Scientist: Histidine stands out at this site, recurring along the helices of the target, a carboxymuconolactone decarboxylase-like domain-containing protein from Gemmatimonadota.

The target is: MSASDTGAARRQEPARVATMGSEASSDAMLGALDAPTRALVRLAAIIAASDEATMRAALVKAAAEIPGEWVEELILQSYLFAGFPRTLNAMREWRRASGRKAPKDDPGAHIDAAPQWAADGVETCAAVYGPFYERLRPNIAALHPALDMWMIVDGYGKVLSRPGLDIVRRELCVIAVCAVGRQDRQLHSHLHGALHVGASAQLVEEALDALADLMSPDALAHAQHLWSHVRATQHAT

The starting 71-residue minibinder is: MYPVKLLPQNKPLYREIRRIVDNIDDRDKAEEEAKKAAREFARKNGKSESEARFLKDLFFNKAEDEKILRQ

A model of the two together, with the target as the first chain:
């Protein structure tokens, strides 16, 4: 990989170290929510739903607690769920808090990568939705064909297939945003999606529990009931 | 969206909420009737008010989504 890919380049990240040995893989399957992932999941909710002072404070903490590449990938994906203005503000505060420089270039974002976004989007969306992927596409297209195409190419391809943050952690962050925002349909989908891409039930439950102080009591109860429903209906897929 | 599966014990509530959504065009009226159905179902089955609200939302959304896709 060339040096010009440093912004998008894969570095020796804690996630890579955490999955290097077979013991690390076995620990991941046991599903304990580790401290950096807990902080990342909470940060996702804060970027999406909190005021600017709260977000600033959270990004200062993130600079000390979370691998920087994970934070940057979370901020990038946040526009899908929280909107571009909050994402821009979060990245601005992150640069101030972390001192990390923007990459000089990001080949993964170039328009020349668009055919790869389409291919990656199909693969990643299918992994998240499992056997229901084929039904998803026409259902979204029935709302508007652009939403189907953009979900695949932009959402699952351009953004969610990026390196630097694994799909399990990405799905936990999506769950966090959907839970605090009471996006019931998307929360239901991504609770299933996290399980499909390999999150343990314990990991998902702990991620939801980590949000308790960021949610109204009604939103928390709703998310917990929805999780119980997903567990009760879970089948191997 | 990912399909909502029905637990057997909840199927009667979903069928009632689907009927409400299919037969009442005014969304606010349909939602109010669905709330009443879910509260009664929860009372009969020893479920909390928070679970009643959850089941109403889950099944009302499922029924509405299915109705839109039929159009």
């Amino acid at each position: 990989m060339s040096a010009s890919d440093t912004g998008a380049a894969r570095r020796q990240e804690p996630a890579r170290v955490a999955t290097m040995g077979s013991e690390a893989s076995s620990d991941a399957m046991l599903g304990a929510l580790d401290a950096p992932t807990r902080a990342l999941v909470r940060l996702a909710a804060i970027i999406a739903a909190s005021d600017e002072a709260t977000m600033r404070a959270a990004l200062v903490k993130a600079a000390a607690e979370i691998p920087g590449e994970w934070v940057e990938e979370l901020i990038l994906q946040s526009y899908l769920f929280a909107g571009f203005p909050r994402t821009l503000n979060a990245m601005r505060e992150w640069r101030r808090a972390s001192g990390r420089k923007a990459p000089k270039d990001d080949p993964g974002a170039h328009i020349d990568a668009a055919p790869q976004w389409a291919a990656d989007g199909v693969e990643t969306c299918a992994a998240v939705y499992g056997p229901f992927y084929e039904r998803l596409r026409p259902n979204i297209a029935a709302l508007h064909p652009a939403l189907d195409m953009w979900m695949i190419v932009d959402g699952y391809g351009k953004v969610l297939s990026r390196p630097g943050l694994d799909i399990v952690r990405r799905e936990l962050c999506v769950i966090a945003v959907c839970a605090v925002g009471r996006q019931d349909r998307q929360l239901h989908s991504h609770l299933h999606g996290a399980l499909h891409v390999g999150a343990s039930a314990q990991l998902v439950e702990e991620a939801l529990d980590a949000l308790a102080d960021l949610m109204s009591p009604d939103a928390l109860a709703h998310a917990q009931h929805l999780w119980s429903h997903v567990r009760a209906t879970q089948h191997a897929t | 969206m990912y399909p909502v599966k029905l637990l057997p014990q909840n199927k009667p509530l979903y069928r009632e909420i689907r009927r409400i959504v299919d037969n009442i065009d005014d969304r606010d009226k349909a939602e109010e009737e669905a709330k009443k159905a879910a509260r009664e179902f929860a009372r009969k089955n020893g479920k909390s008010e928070s679970e009643a609200r959850f089941l109403k939302d889950l099944f009302f959304n499922k029924a509405e989504d299915e109705k839109i896709l039929r159009q």

How do they meet?

Colleague: The binder's opening loop lies against target Tyr129, Phe132 and the stretch from His188 to His196, while its third helix runs past Arg185, His222, His225 and His229. All structures and binding effects here are model predictions, not laboratory measurements.

Scientist: Is binding impaired by F54L/L58Q?

Colleague: Yes, severely, the prediction says. In the third helix, Phe54 rests against target His222, His225, Leu226 and His229, and Leu58 against His229. The variant cannot be placed reliably. A polar glutamine may suit this patch poorly, but the two changes can't be separated.

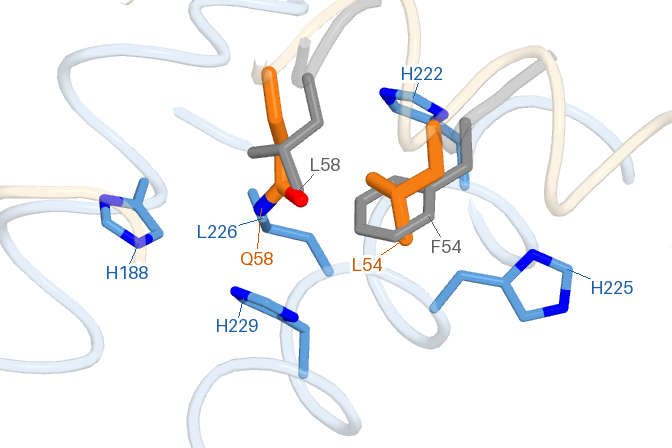
F54L/L58Q near target His222, His225, Leu226 and His229, with old side chains gray, new ones orange and target residues blue. These views use one predicted model apiece and draw its polar contacts as dashes; a bond that most other predictions lack is treated as absent in the text.

Scientist: Would you expect F54A/D57S to loosen the binder's hold?

Colleague: No, it is predicted to tighten it, and this becomes the running best. Ala54 touches only target His225, while binder Leu58 now reaches His188 and Leu226. Asp57 had a salt bridge to target Arg182 but sat near the like-charged Asp184; Ser57 hydrogen-bonds to that aspartate instead. Binder Glu64 also gains a salt bridge to Arg185, though Asp65 stops packing there. Less bulk and less repulsion may both help the helix settle.

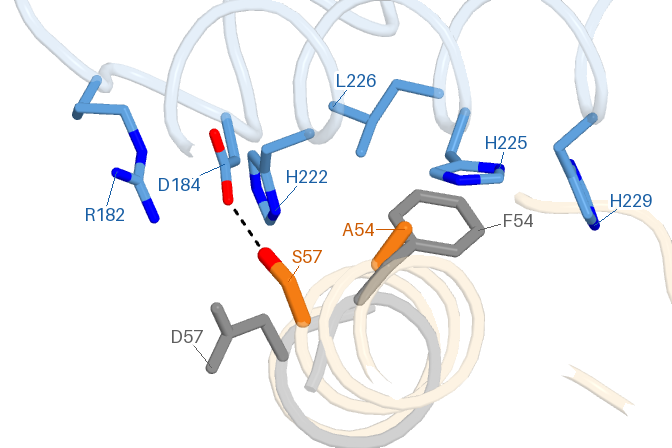
F54A/D57S with target Arg182, Asp184, His222, His225, Leu226 and His229.

Scientist: Does Y2N bind more tightly or more loosely than the running best?

Colleague: More loosely, by prediction. Tyr2, in the opening loop, nestles among target Tyr129, Phe132, His188, Ser189, His192 and His196. Its side chain hydrogen-bonds to His196, and its backbone to His188 and Ser189. Asparagine loses Phe132, His188 and His196, probably because it is too short to fill this aromatic pocket.

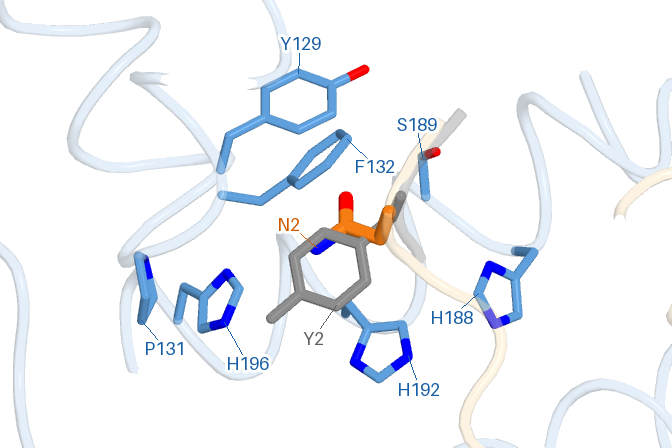
Y2N among target Tyr129, Phe132, His188, Ser189, His192 and His196.

Scientist: Is L58F/E64Q an upgrade?

Colleague: No, it's a large predicted downgrade. Leu58 fits against target His188, Leu226 and His229, and Glu64 pairs with Arg185. The binder now sits differently, and neither replacement keeps a stable contact. The ring may be too bulky, and glutamine lacks the charge for a salt bridge.

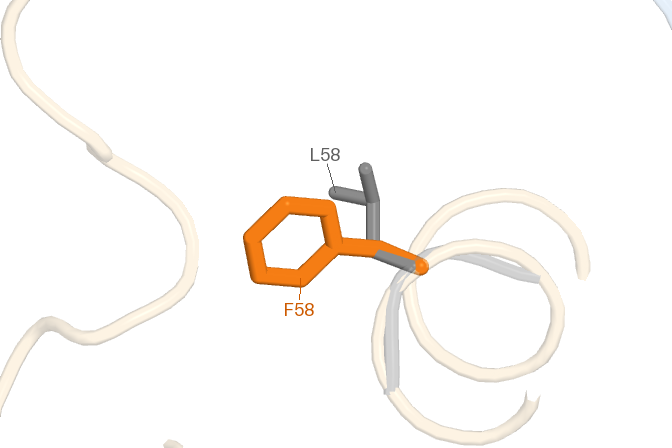
L58F, with the old binder laid onto the new pose and no target residue close enough to draw.

Scientist: Does M1A/V4I impair binding?

Colleague: Yes, heavily, as modelled. In the opening loop, Met1 leans on target Arg185 and Val4 on His188. The binder adopts another pose, in which neither new residue holds the target. These substitutions look mild, so the loop may need a close fit, though either could be responsible.

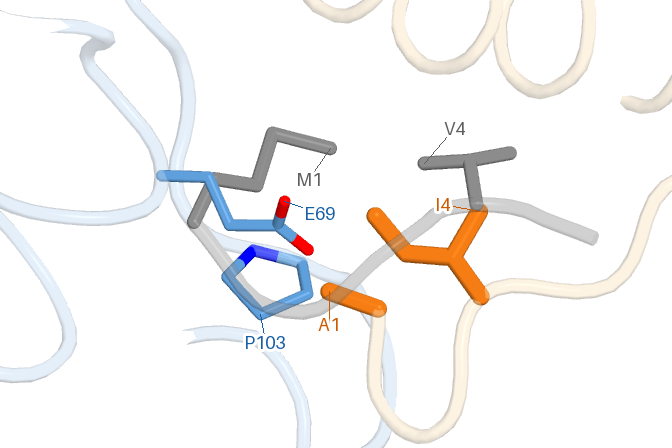
M1A/V4I near target Glu69 and Pro103, with the old binder laid onto the new pose.

Scientist: Would Y2L/L7V loosen the hold?

Colleague: Yes, it is expected to loosen greatly, and no dependable pose emerges. Leucine lacks the ring and hydroxyl that Tyr2 offers its pocket. Further along the loop, valine has less reach than Leu7, which lies on target Ala232 and Thr233. Both ends of the loop may suffer.

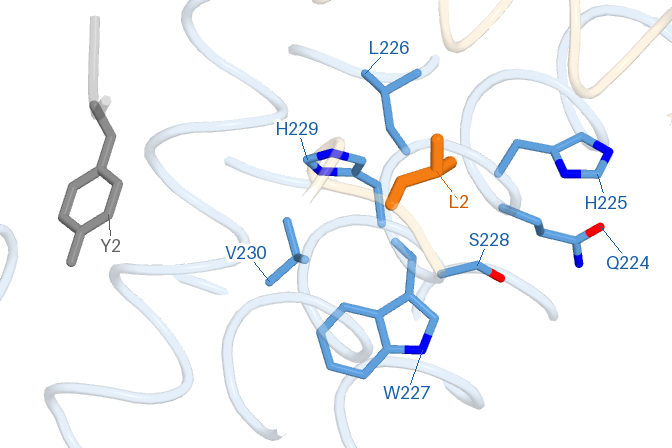
Y2L, with the variant laid onto the earlier design's pose and target residues Gln224 to Val230 drawn.

Scientist: Is Y2R/L55K tighter or looser?

Colleague: Far looser in the prediction, with the binder's placement uncertain. Arginine puts a flexible, charged chain where the tyrosine ring sat. Lysine adds another charge in the third helix, where Leu55 only grazes target His229. Either could hurt, but every design that gives up Tyr2 has fared worse.

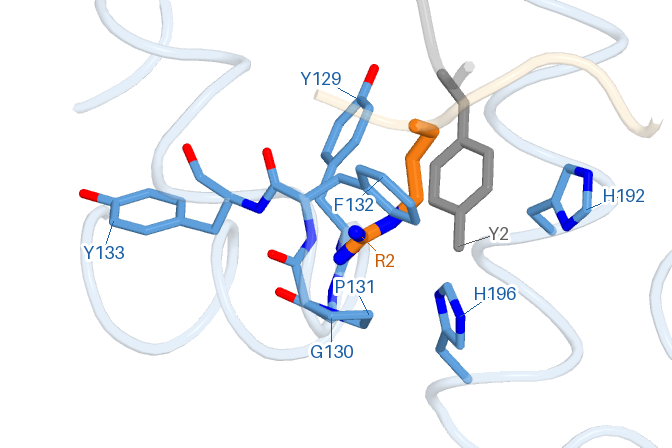
Y2R near target Tyr129, Phe132, His192 and His196, with the variant laid onto the earlier design's pose.

Scientist: Does F59S/N61E improve on the running best?

Colleague: No, it's a steep computed downgrade, without a trustworthy pose. Asn61 lies against target Arg185, where glutamate might seem welcome, but the acidic Asp184 is nearby. Phe59 just brushes His229, so its ring may matter more for supporting the binder's own fold.

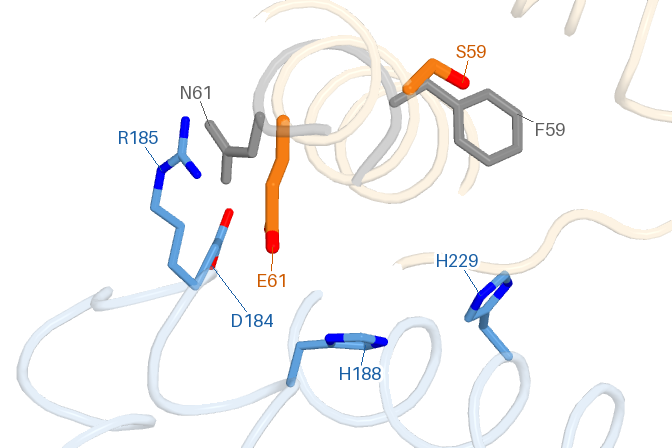
F59S/N61E with target Asp184, Arg185, His188 and His229.

Scientist: Is binding impaired by A54G?

Colleague: Yes, the predicted loss is large. Alanine's methyl group sits on target His225, whereas glycine merely skims His222 and Leu226. Binder Ser50 also loses its hydrogen bond to His225, and Leu7 its contact with Ala232. Glycine probably both leaves a gap and makes the helix less stable.

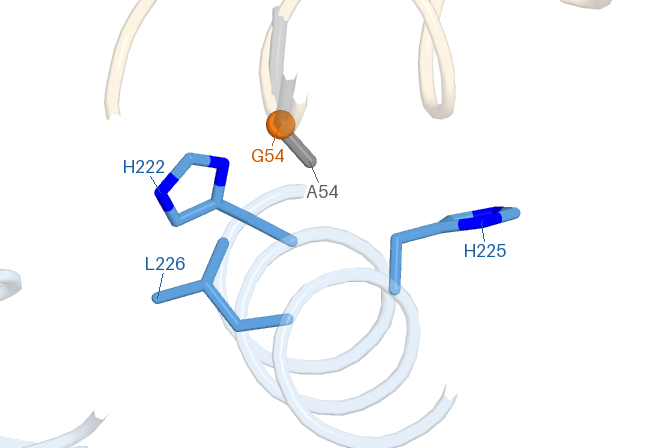
A54G beside target His222, His225 and Leu226.

Scientist: Would you expect A54L to loosen the hold?

Colleague: Yes, it loosens in the model, though less than with glycine. Leucine adds target His222 and Leu226 to the His225 contact, but binder Leu58 loses His188. As with the original phenylalanine, a larger residue here may keep Leu58 from seating fully. Touching more of the target need not mean fitting it better.

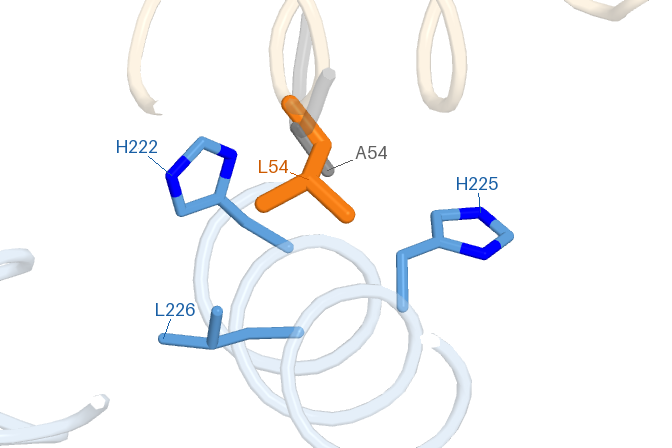
A54L beside target His222, His225 and Leu226.

Scientist: Does E31Q/K35R bind more tightly or more loosely?

Colleague: More tightly, by prediction, so it becomes the running best. Both positions are in the second helix and have no lasting contact with the target before or after. The change removes a negative charge and swaps one positive residue for another, but the contacts don't explain the gain.

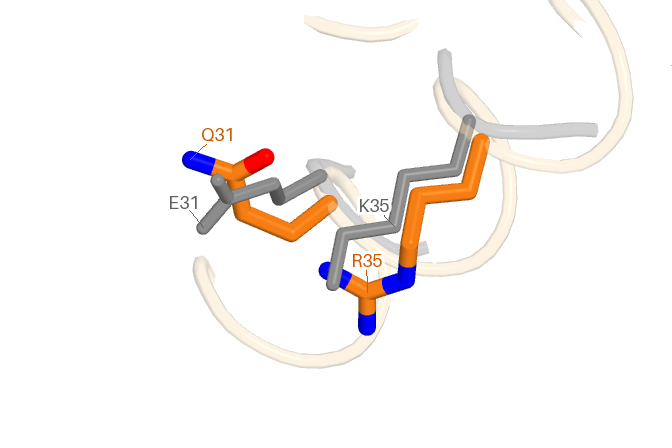
E31Q/K35R, with no target residue close enough to draw.

Scientist: Is N10E an upgrade?

Colleague: Yes, a predicted upgrade, and it is carried forward. Asn10, in the first helix, has no stable partner on the target, while the longer glutamate hydrogen-bonds to His229. Binder Lys5 gives up its backbone bond to that histidine. At target His188, Pro3 gains a backbone hydrogen bond as Tyr2 stops packing there. A carboxylate is a good acceptor for histidine, which plausibly makes the exchange worthwhile.

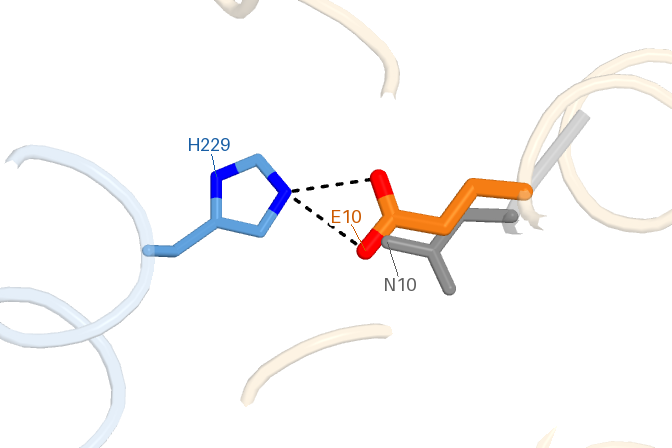
N10E with target His229.

Scientist: Does P3F impair binding?

Colleague: Yes, it is predicted to. Pro3 rests on target Phe132 and bonds to His188 through its backbone. Phenylalanine spreads over Tyr129, Phe132, Arg135 and Leu136 but loses that bond. Meanwhile binder Tyr2 loses Tyr129, Phe132 and its own backbone bond to His188. The new ring seems to compete with its neighbour, and proline's rigidity may be missed.

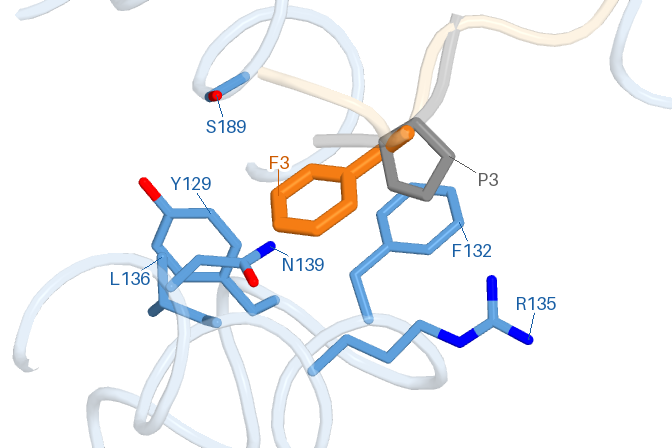
P3F near target Tyr129, Phe132, Arg135 and Leu136.

Scientist: Would V4R/N61D loosen the hold?

Colleague: Yes, sharply, in the computed result. Arg4 still lies on target His188, as valine did. Asp61 turns asparagine's hydrogen bond with Arg185 into a salt bridge, and binder Arg53 pairs with target Asp218. However, Pro3 loses its backbone bond to His188. A disturbed loop, or an acid near target Asp184, might outweigh the new pairings, but the contacts hardly account for so large a drop.

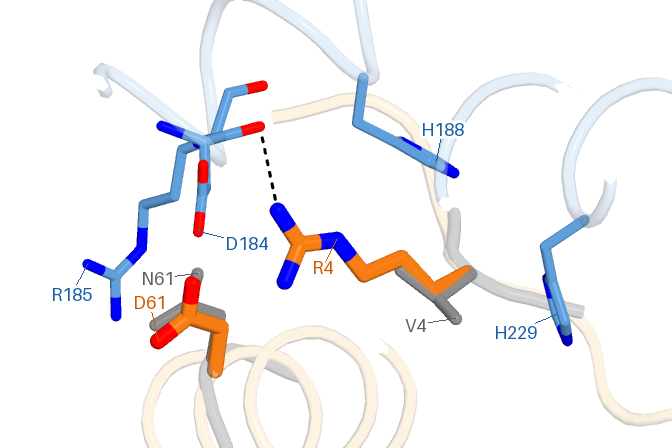
V4R/N61D with target Asp184, Arg185, His188 and His229.

Scientist: Is L7Y/E51N tighter or looser than the running best?

Colleague: Looser, as predicted. Tyr7 trades leucine's packing on target Thr233 for His229, keeps Ala232, and hydrogen-bonds to the backbone of Ala232 and Thr233. In the third helix, Asn51 touches His225 as glutamate did, and Arg53 gains the salt bridge to target Asp218. These contacts leave the decline unexplained, though asparagine is generally a poorer helix former.

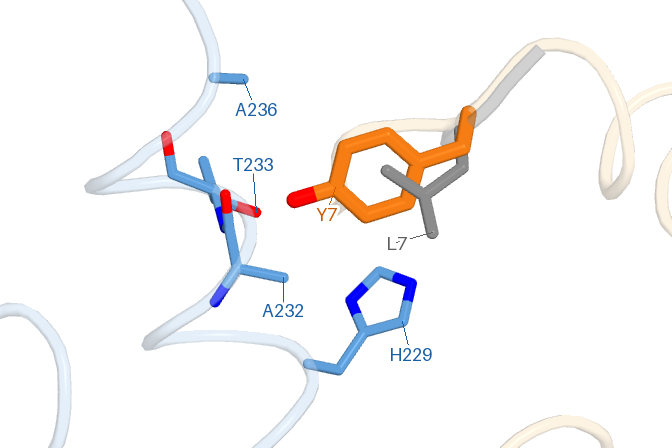
L7Y near target His229, Ala232, Thr233 and Ala236.

Scientist: Is F59N/L69M an upgrade?

Colleague: No, it's a modelled downgrade. Near the binder's end, Met69 keeps leucine's contact with target Asn139 and adds Ala142, while Asn59 loses phenylalanine's faint touch on His229. Binder Met1 gains Gln186 and Arg53 gains Asp218, but Pro3 again loses its bond to His188. Losing Phe59 may weaken the fold, although that change never appears alone.

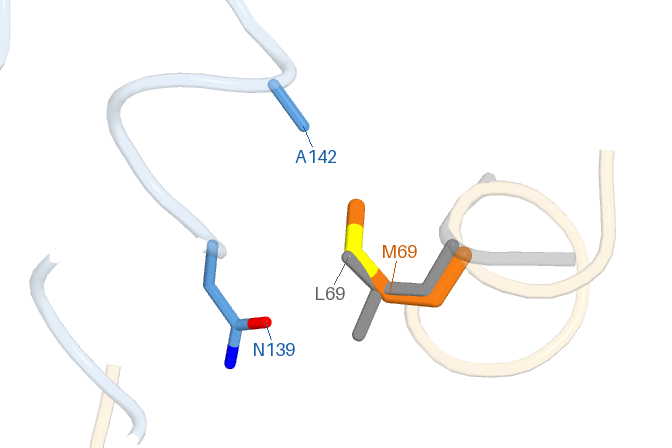
L69M with target Asn139 and Ala142.

Scientist: Which design is best overall?

Colleague: The one carrying N10E/E31Q/K35R/F54A/D57S. It is predicted to bind far better than the start, with a confidently modelled interface.

Its sequence is: MYPVKLLPQEKPLYREIRRIVDNIDDRDKAQEEARKAAREFARKNGKSESEARALKSLFFNKAEDEKILRQ

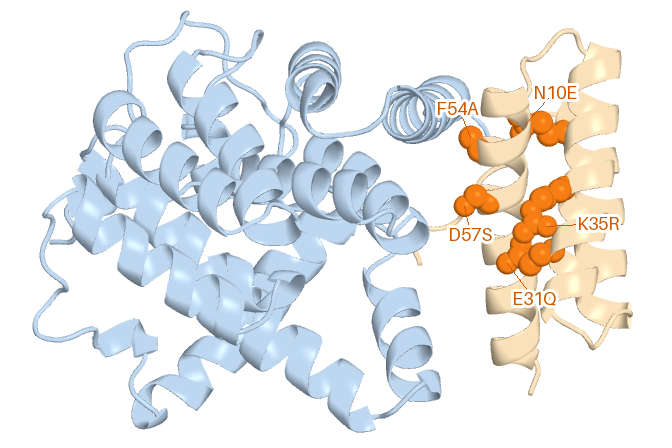
The whole final complex, with the target pale blue, the binder pale orange and side chains that differ from the start as orange spheres.

Scientist: So what does this target want from a binder?

Colleague: The predictions favor tyrosine at binder position 2, filling the aromatic pocket and bonding to target His196. Beside it they favor proline, with the backbone bonded to His188 and Ser189, and compact nonpolar residues at 4 and 7. Target His229 suits a glutamate reaching from position 10.

Along the third helix, they favor alanine at 54 against His225 and leucine at 58 against His188, Leu226 and His229. Small, neutral serine at 57 faces Asp184, while Asn61, Glu64 and Asp65 meet Arg185. Several of these preferences rest on paired changes and are less certain.

They argue against replacing Tyr2, putting phenylalanine at 3, or using glycine or leucine at 54. More tentatively, they disfavor acids at 61 and polar replacements for Phe59. Extra contacts appear to be a poor bargain when they unseat the opening loop or Leu58.